Our target is L-threonylcarbamoyladenylate synthase from a Gemmatimonadota bacterium, possibly just one domain of it: MRMFDARKILAAEFPLSEVIEYIQGGGVIIHPTETVYGLGGVPERHVIDRIVSLKKRTSSKPMLLLIPDRNSAEGLHWTQEASALADAFWPGPLTIVLADIRSHYCSTVRNSKGGVAVRVSPHPLVEILVRELGHPIVSTSANVSGDCPPLEIDKSEGENKSFLEEDIWALDFGRLPYSLPSTVIDCSQGIPKIIREGAIPLSEIARLIPKSMKIHG

And here is our starting design, a 64-residue minibinder: MFSLYFKIAQEFVEYMKEENPKLYEEFEKALKEQSKKAIKKRGLTKEKQKFLITLKAFYNILRR

This is the structural model for those sequences.
């Protein structure tokens, strides 16, 4: 594992262009997010397969797309409501689930209803990273199988203990502070549905899409 | 929530100021330009607006 001090991402000696080229070349990277460290890369099959292998495949959970802007959600179906939410709240702690009608993304990115979760993240490091890339990254929690969500990069030695012995790069941001998760709205099934209230209160969402929202428990 | 992300963004600015002063000069210029373009929206706090202006300034100095 090659580690970088991501707090210095804008310092002259930080090799930002080398990191960008690594990701664009299909490299898998550990990166901070607003809640946990993510394990991510380009949303291509061989990279996604490697991410799944690195996690030891204890569960097949949908991945998140971190996008630089709304137009980078290629292949996903935008509704009028989803567009209004993105205009109002992105970049911000809002996750929108959009239909992948033509199966543009791999099945490990889609949920059981054919939706793909996307966000223009409010985290400054994620914003810098995906904007400099100019394309999405796929991301999932950076834990080895069955572990608690990682708030710091695990440096435990030994087989299947951490990613320390893996040939991947890591953007070290130290221990992540706890924060509310993103608010999640499913816009993939017609009428928008609130999946989770998080950092954006439902009252703010309701001002844009007042009548059709439901909370799924 | 945005107070945390704004604090992180300010940490990046401090590292840039100390360890990349040429980029810091470009950032200050971009920050001024983004501040002039800022549109006050209903529901947009002063803190969130400052944060978004800062993010847009980061984007402008990194994409040439």
């Amino acid at each position: 594992m090659r580690m970088f001090d991501a707090r210095k991402i804008l310092a002259a000696e930080f090799p930002l262009s080398e990191v960008i080229e690594y990701i664009q070349g299909g490299g898998v990277i550990i990166h901070p997010t607003e809640t946990v460290y993510g394990l991510g890369g380009v949303p291509e099959r061989h990279v996604i397969d490697r991410i799944v292998s690195l996690k030891k495949r204890t569960s097949s959970k949908p991945m998140l797309l971190l996008i630089p802007d709304r137009n980078s959600a290629e292949g996903l179906h935008w509704t009028q409501e989803a567009s209004a939410l993105a205009d109002a709240f992105w970049p911000g702690p809002l996750t929108i689930v959009l239909a992948d009608i033509r199966s543009h993304y791999c099945s490990t990115v889609r949920n059981s209803k054919g939706g793909v979760a996307v966000r223009v993240s409010p985290h400054p490091l994620v914003e810098i990273l995906v904007r400099e890339l100019g394309h999405p990254i796929v991301s999932t929690s950076a834990n080895v199988s069955g572990d608690c969500p990682p708030l710091e990069i695990d440096k435990s030695e030994g087989e299947n203990k951490s990613f320390l012995e893996e040939d991947i790069w890591a953007l070290d941001f130290g221990r992540l502070p706890y924060s509310l998760p993103s608010t999640v709205i499913d816009c993939s099934q017609g009428i928008p549905k609130i999946i989770r209230e998080g950092a954006i209160p439902l009252s703010e969402i309701a001002r844009l899409i007042p009548k059709s929202m439901k909370i799924h428990g | 929530m945005f107070s945390l992300y704004f604090k992180i963004a300010q940490e990046f600015v401090e590292y840039m100021k100390e360890e990349n002063p040429k980029l810091y000069e470009e950032f200050e210029k971009a920050l001024k330009e983004q501040s002039k373009k800022a549109i006050k929206k209903r529901g947009l706090t002063k803190e969130k607006q400052k944060f978004l202006i800062t993010l847009k300034a980061f984007y402008n100095i990194l994409r040439r």

Let's look at the site. The binder lays its first and third helices over a largely nonpolar patch made of target Leu10, Pro122, Pro124, Ile128 and Phe173. Around it lie the target's charged Arg7, Lys8, Glu127 and Arg131, while the loop from Leu10 to Ala12 offers backbone for hydrogen bonds. All the structures and binding outcomes here are computed rather than measured.

We begin with two substitutions in the binder, Tyr5 to Ala and Arg63 to Lys. What they do, basically, is cut predicted binding sharply. Tyr5 lies against target Glu34, Pro122 and Pro124, and Arg63 hydrogen-bonds to the backbone of target Glu132; the mutant cannot be placed reliably at all. Losing the ring is a plausible cause, but we can't separate the two changes.

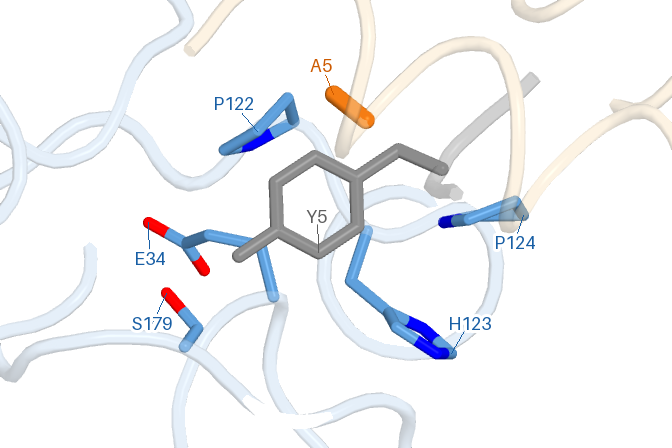
Tyr5 to Ala, with the old side chain gray, the new one orange, and target residues including Glu34, Pro122 and Pro124 blue. Only one of the repeated predictions is pictured each time, with dashes for its possible hydrogen bonds; the text follows the consensus of the predictions, so the two can differ.

The mutant with Glu19 to Thr and Leu52 to Phe is predicted to bind less tightly than the start. It sits differently: Thr19 still touches target Ala11 but lacks the backbone hydrogen bond to Ala12, and position 52 moves from target Pro91 to Glu34.

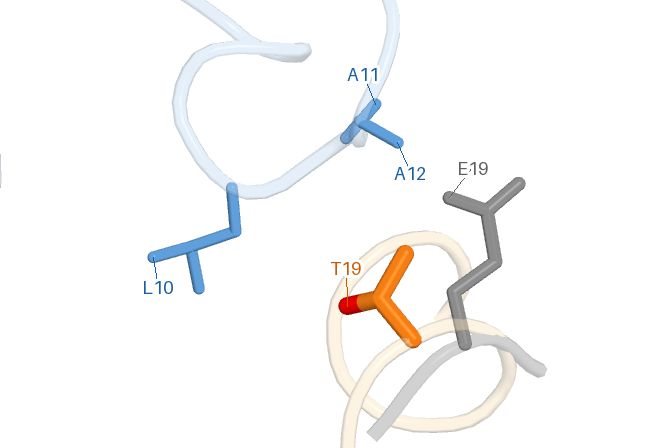
Glu19 to Thr by target Ala11 and Ala12, with the old binder laid onto the new pose.

Now take Asn20 to Tyr with Phe51 to Ser. The effect on modelled binding is strongly negative, and no dependable pose emerges. Asn20, just past the first helix, hydrogen-bonds to the backbone of target Leu10, while Phe51 covers target Pro122 and Pro124. Tyrosine may be too bulky for the first job, and serine too small and polar for the second.

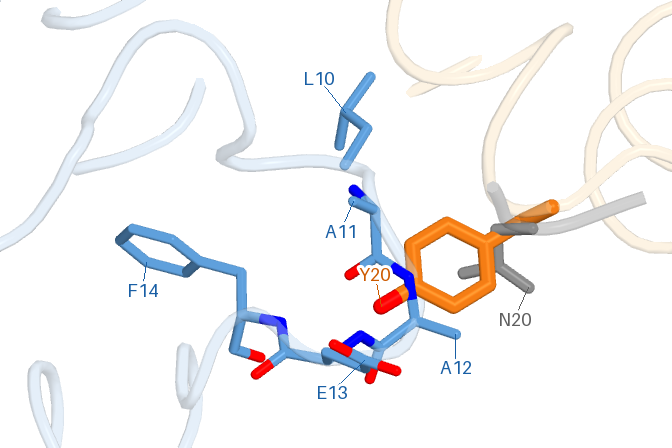
Asn20 to Tyr by target Leu10 through Phe14, with the mutant laid onto the earlier pose.

What Arg42 to Asp and Tyr59 to His do is boost predicted binding. His59, on the third helix, stays against target Arg131 and adds a hydrogen bond to Glu127, though binder Glu11 loses its salt bridge to target Arg7. Position 42 has no lasting contact either way, but its reversed charge could still matter. We carry both forward.

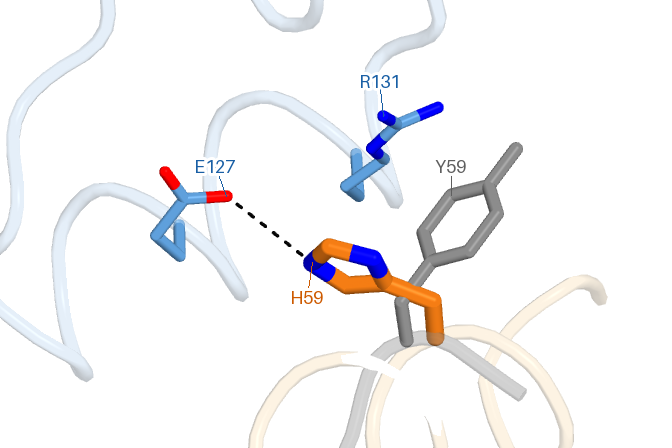
Tyr59 to His beside target Glu127 and Arg131.

With Tyr15 to Val and His59 to Phe, the binder is expected to hold more tightly than the best design so far. Val15 keeps target Lys8 and trades Arg7 for Ala11. Phe59 gives up the hydrogen bond and rests against target Glu127 and Arg131, so that bond seems dispensable. Salt bridges also form from binder Glu11 to target Arg7 and from binder Glu19 to target Lys8, perhaps because valine leaves them room. We keep both substitutions.

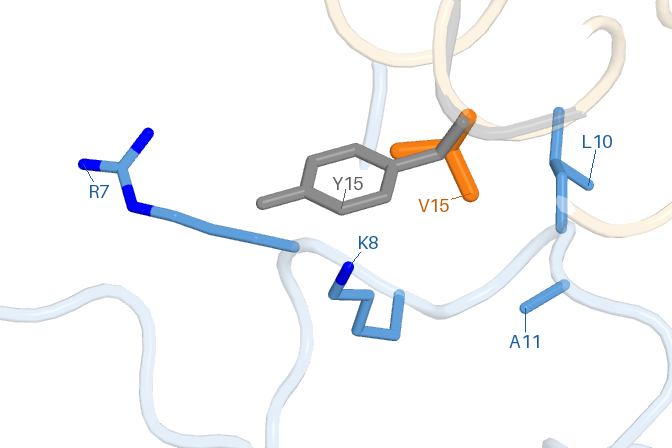
Tyr15 to Val beside target Arg7, Lys8 and Ala11.

The effect of Phe51 to Val with Phe58 to Trp on computed binding is heavily negative. The original rings meet target Pro122 and Pro124, and target Leu10, respectively; the mutant has no trustworthy placement. Valine may leave a gap, or tryptophan may crowd its neighbors.

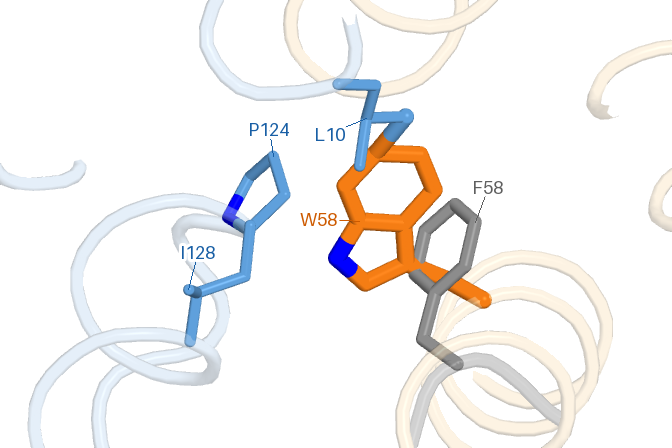
Phe58 to Trp near target Leu10, Pro124 and Ile128.

What Leu4 to Tyr and Leu55 to Ile do, basically, is leave predicted binding as it was. Position 4 touches target Pro177 either way, and Ile55 keeps target Pro124 while letting go of Glu127. We adopt neither.

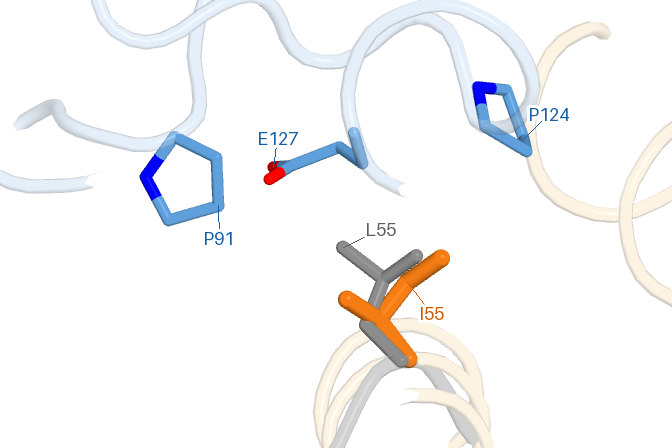
Leu55 to Ile near target Pro91, Pro124 and Glu127.

Next, the mutant with Asn20 to Met and Phe59 to Tyr is modelled as binding less tightly than the best design so far. Met20 touches target Leu10, but its side chain cannot donate the old hydrogen bond. The binder shifts, and Tyr59 leaves target Arg131 and bonds to the backbone of Pro68. Remember that our starting design also has Tyr59, so tyrosine alone needn't force that shift.

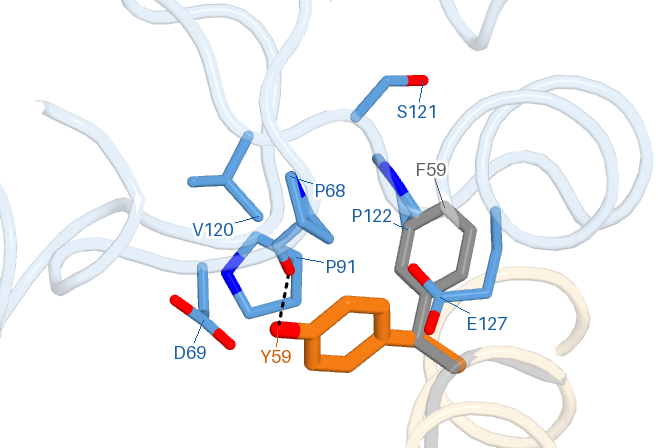
Phe59 to Tyr near target Pro68, Pro91, Pro122 and Glu127, with the old binder laid onto the new pose.

For Tyr5 to Arg with Glu19 to Met, the predicted effect is strongly negative, and the binder's position becomes uncertain. We are replacing a ring on target Pro122, His123 and Pro124 with a flexible charged chain, and removing the acid that pairs with target Lys8. Either could be costly.

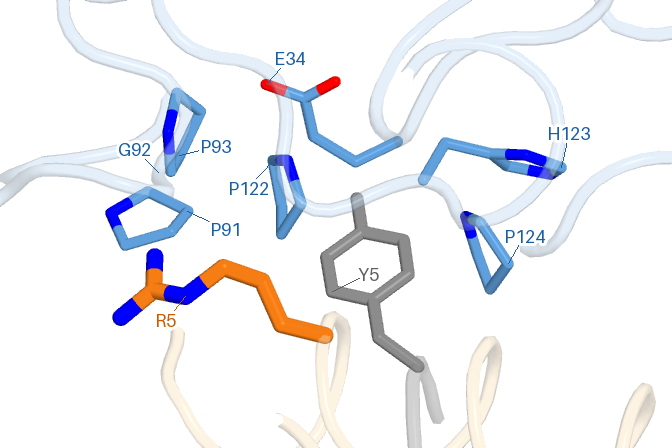
Tyr5 to Arg near target Glu34, Pro122, His123 and Pro124.

Now three together: Leu4 to Ile, Ile8 to Met and Phe51 to Tyr. What they do is strengthen modelled binding. Ile4 only grazes target Pro177, but the longer Met8 reaches it and His123 while keeping Pro124 and Phe173. Tyr51 preserves the ring contacts and adds a hydrogen bond to the backbone of target Pro122. We can't credit any one alone, and all three go forward.

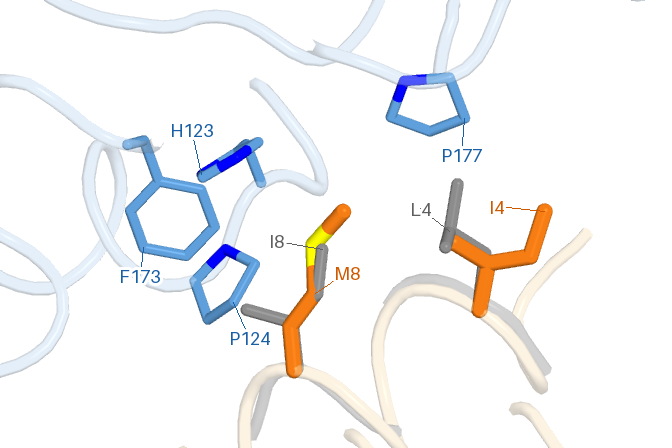
Ile8 to Met and Leu4 to Ile beside target His123, Pro124, Phe173 and Pro177.

The mutant with Phe2 to Tyr, Phe12 to Leu and Asn60 to Lys is predicted to bind about as tightly as the best design so far. Tyr2 swaps contact with target Pro122 for a hydrogen bond to the Pro91 backbone. The smaller Leu12 loses target Leu10, Leu125 and Ile128, and position 60 makes no regular contact. We keep none of these.

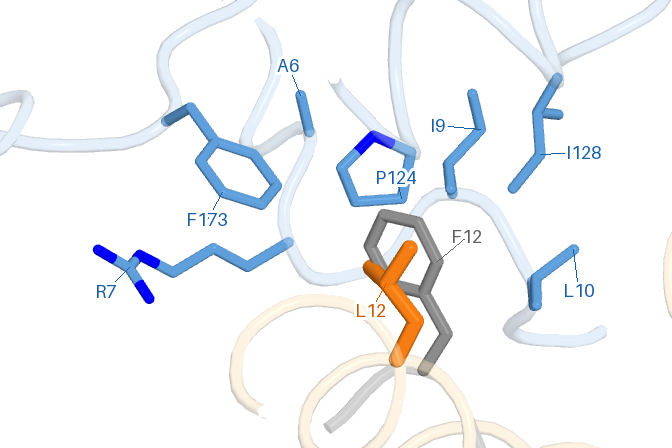
Phe12 to Leu among target Arg7, Ile9, Leu10, Pro124 and Phe173.

The effect of Phe12 to Tyr, Lys48 to Tyr and Leu62 to Met on computed binding is severely negative. Tyr48 gains a hydrogen bond to the backbone of target Pro91, but Tyr12 and Met62 both lose target Leu10, and Met62 and Phe58 lose target Ile128. That thinner nonpolar cover, or a hydroxyl in greasy surroundings at position 12, may outweigh the new bond.

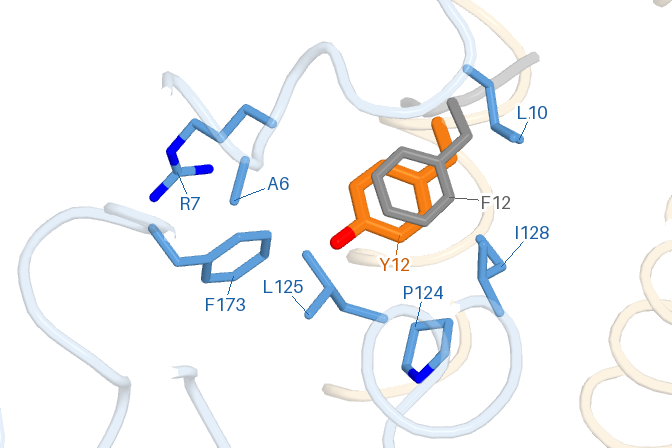
Phe12 to Tyr among target Leu10, Pro124, Leu125, Ile128 and Phe173.

What Asn20 to His and Leu55 to Ala do is greatly reduce predicted binding. His20 keeps the bond to target Leu10 but loses Ala11 and Ala12. Where Leu55 meets target Pro124 and Glu127, Ala55 meets Pro122, and in the shifted pose binder Tyr5 comes off target Glu34 and Pro124. Leucine's bulk may help hold the helices in register.

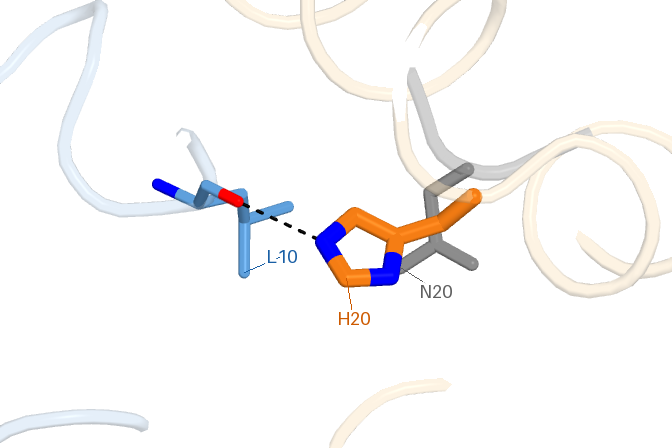
Asn20 to His by target Leu10, with the old binder laid onto the new pose.

With Phe2 to Tyr, Ser3 to Glu and Phe12 to Leu, expected binding is about as tight as in the best design so far, which stays. Tyr2 again bonds to the backbone of target Pro91, Leu12 again reaches less of the patch, and position 3 finds no steady partner.

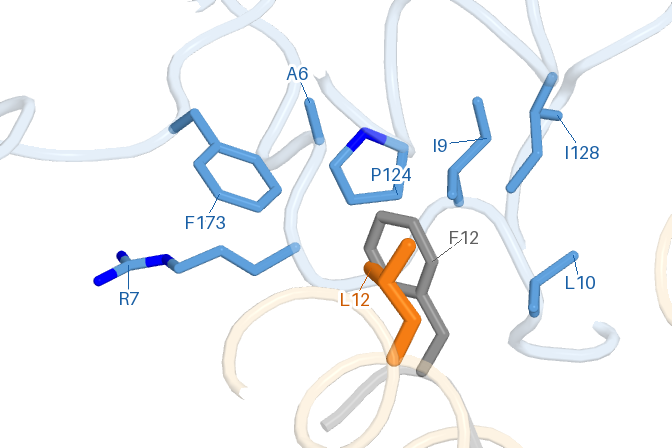
Phe12 to Leu near target Ile9, Leu10, Ile128 and Phe173.

The modelled effect of Phe12 to Leu with Ile39 to Lys is neutral, and we keep neither. Position 39, on the second helix, has no consistent contact, so this is our cleanest look at Leu12. Its remaining hold on target Arg7, Ile9, Pro124 and Phe173 appears to be enough.

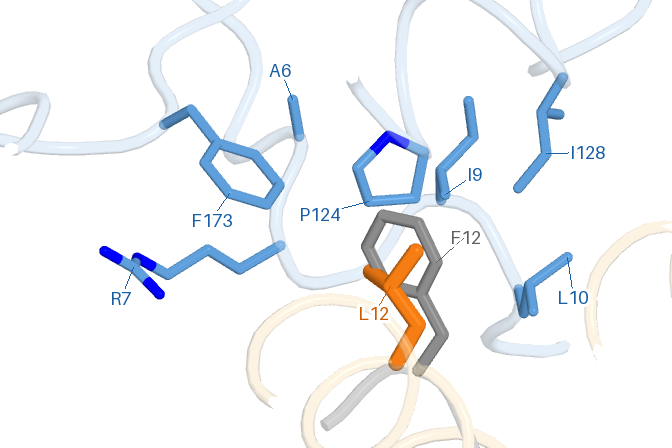
Phe12 to Leu beside target Arg7, Ile9, Pro124 and Phe173.

What Phe2 to Tyr and Phe12 to Leu do by themselves is leave predicted binding about level, so again we stay put. Tyr2 makes its bond to target Pro91 once more. Since Leu12 looks neutral without it, that bond probably adds little.

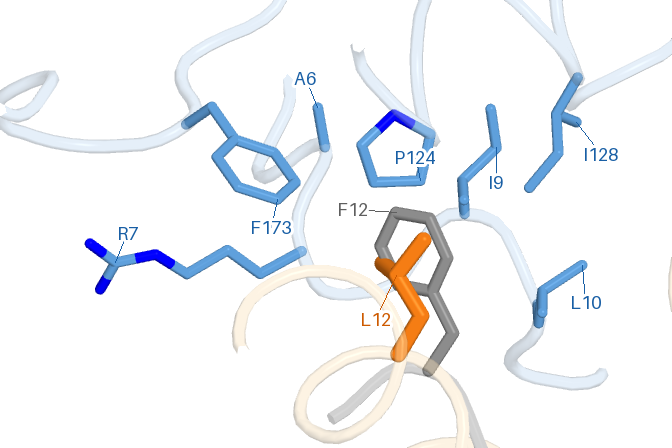
Phe12 to Leu with target Arg7, Leu10, Pro124 and Ile128.

The mutant with Tyr5 to Phe and Asn20 to Asp is computed to bind less tightly than the best design so far. Phe5 keeps target Glu34 and Pro122 but loses His123 and Pro124. Asp20 loses the bond to target Leu10, and binder Glu19 loses its backbone bond to target Ala12. Aspartate lacks asparagine's amide donor, which may explain why this stretch loosens.

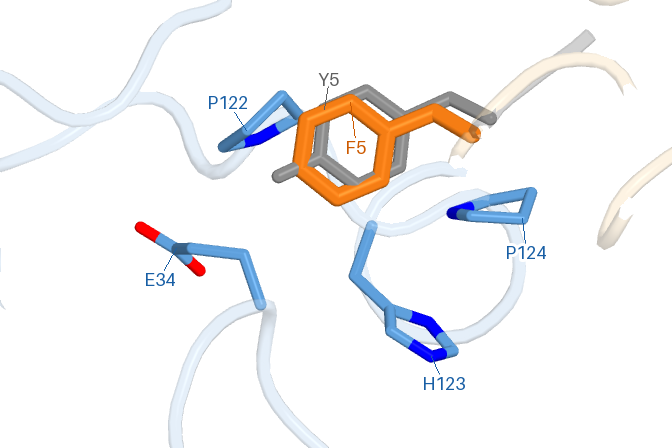
Tyr5 to Phe beside target Glu34, Pro122, His123 and Pro124.

So the best design overall carries Ile4, Met8, Val15, Asp42, Tyr51 and Phe59, and it is predicted to bind far better than the start, with a confidently modelled interface. Here it is: MFSIYFKMAQEFVEVMKEENPKLYEEFEKALKEQSKKAIKKDGLTKEKQKYLITLKAFFNILRR

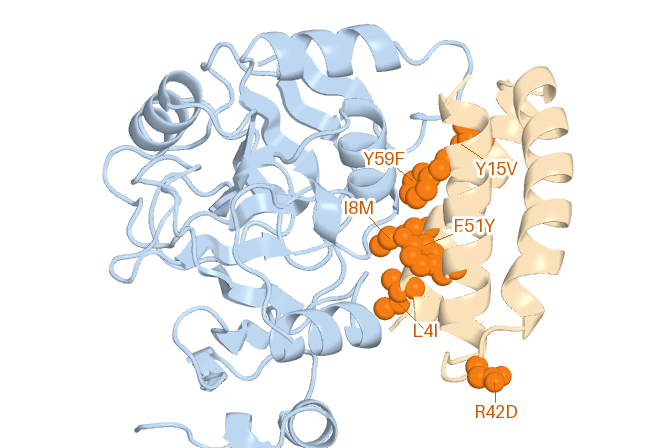
The final complex, with the target pale blue, the binder pale orange, and side chains that differ from the start as orange spheres.

What does this target want? Our substitutions all come in groups, so each position's role is an inference. The predictions favor nonpolar cover of the central patch: on the first helix, Tyr5, Met8, and phenylalanine or leucine at 12; on the third, Tyr51 with its bond to the target backbone, leucine or isoleucine at 55, Phe58 and Leu62. At the rim they favor Phe59 against target Glu127 and Arg131, a compact Val15, an acidic Glu19 facing target Lys8, and Asn20 bonded to the backbone of target Leu10.

They disfavor mutants that remove the rings at binder positions 5 or 51, shrink 55 to alanine, or replace Glu19 or Asn20, and they give reason for caution with Tyr12, Trp58 and Met62. Above all, they favor adding a hydrogen bond where the nonpolar packing around it stays intact.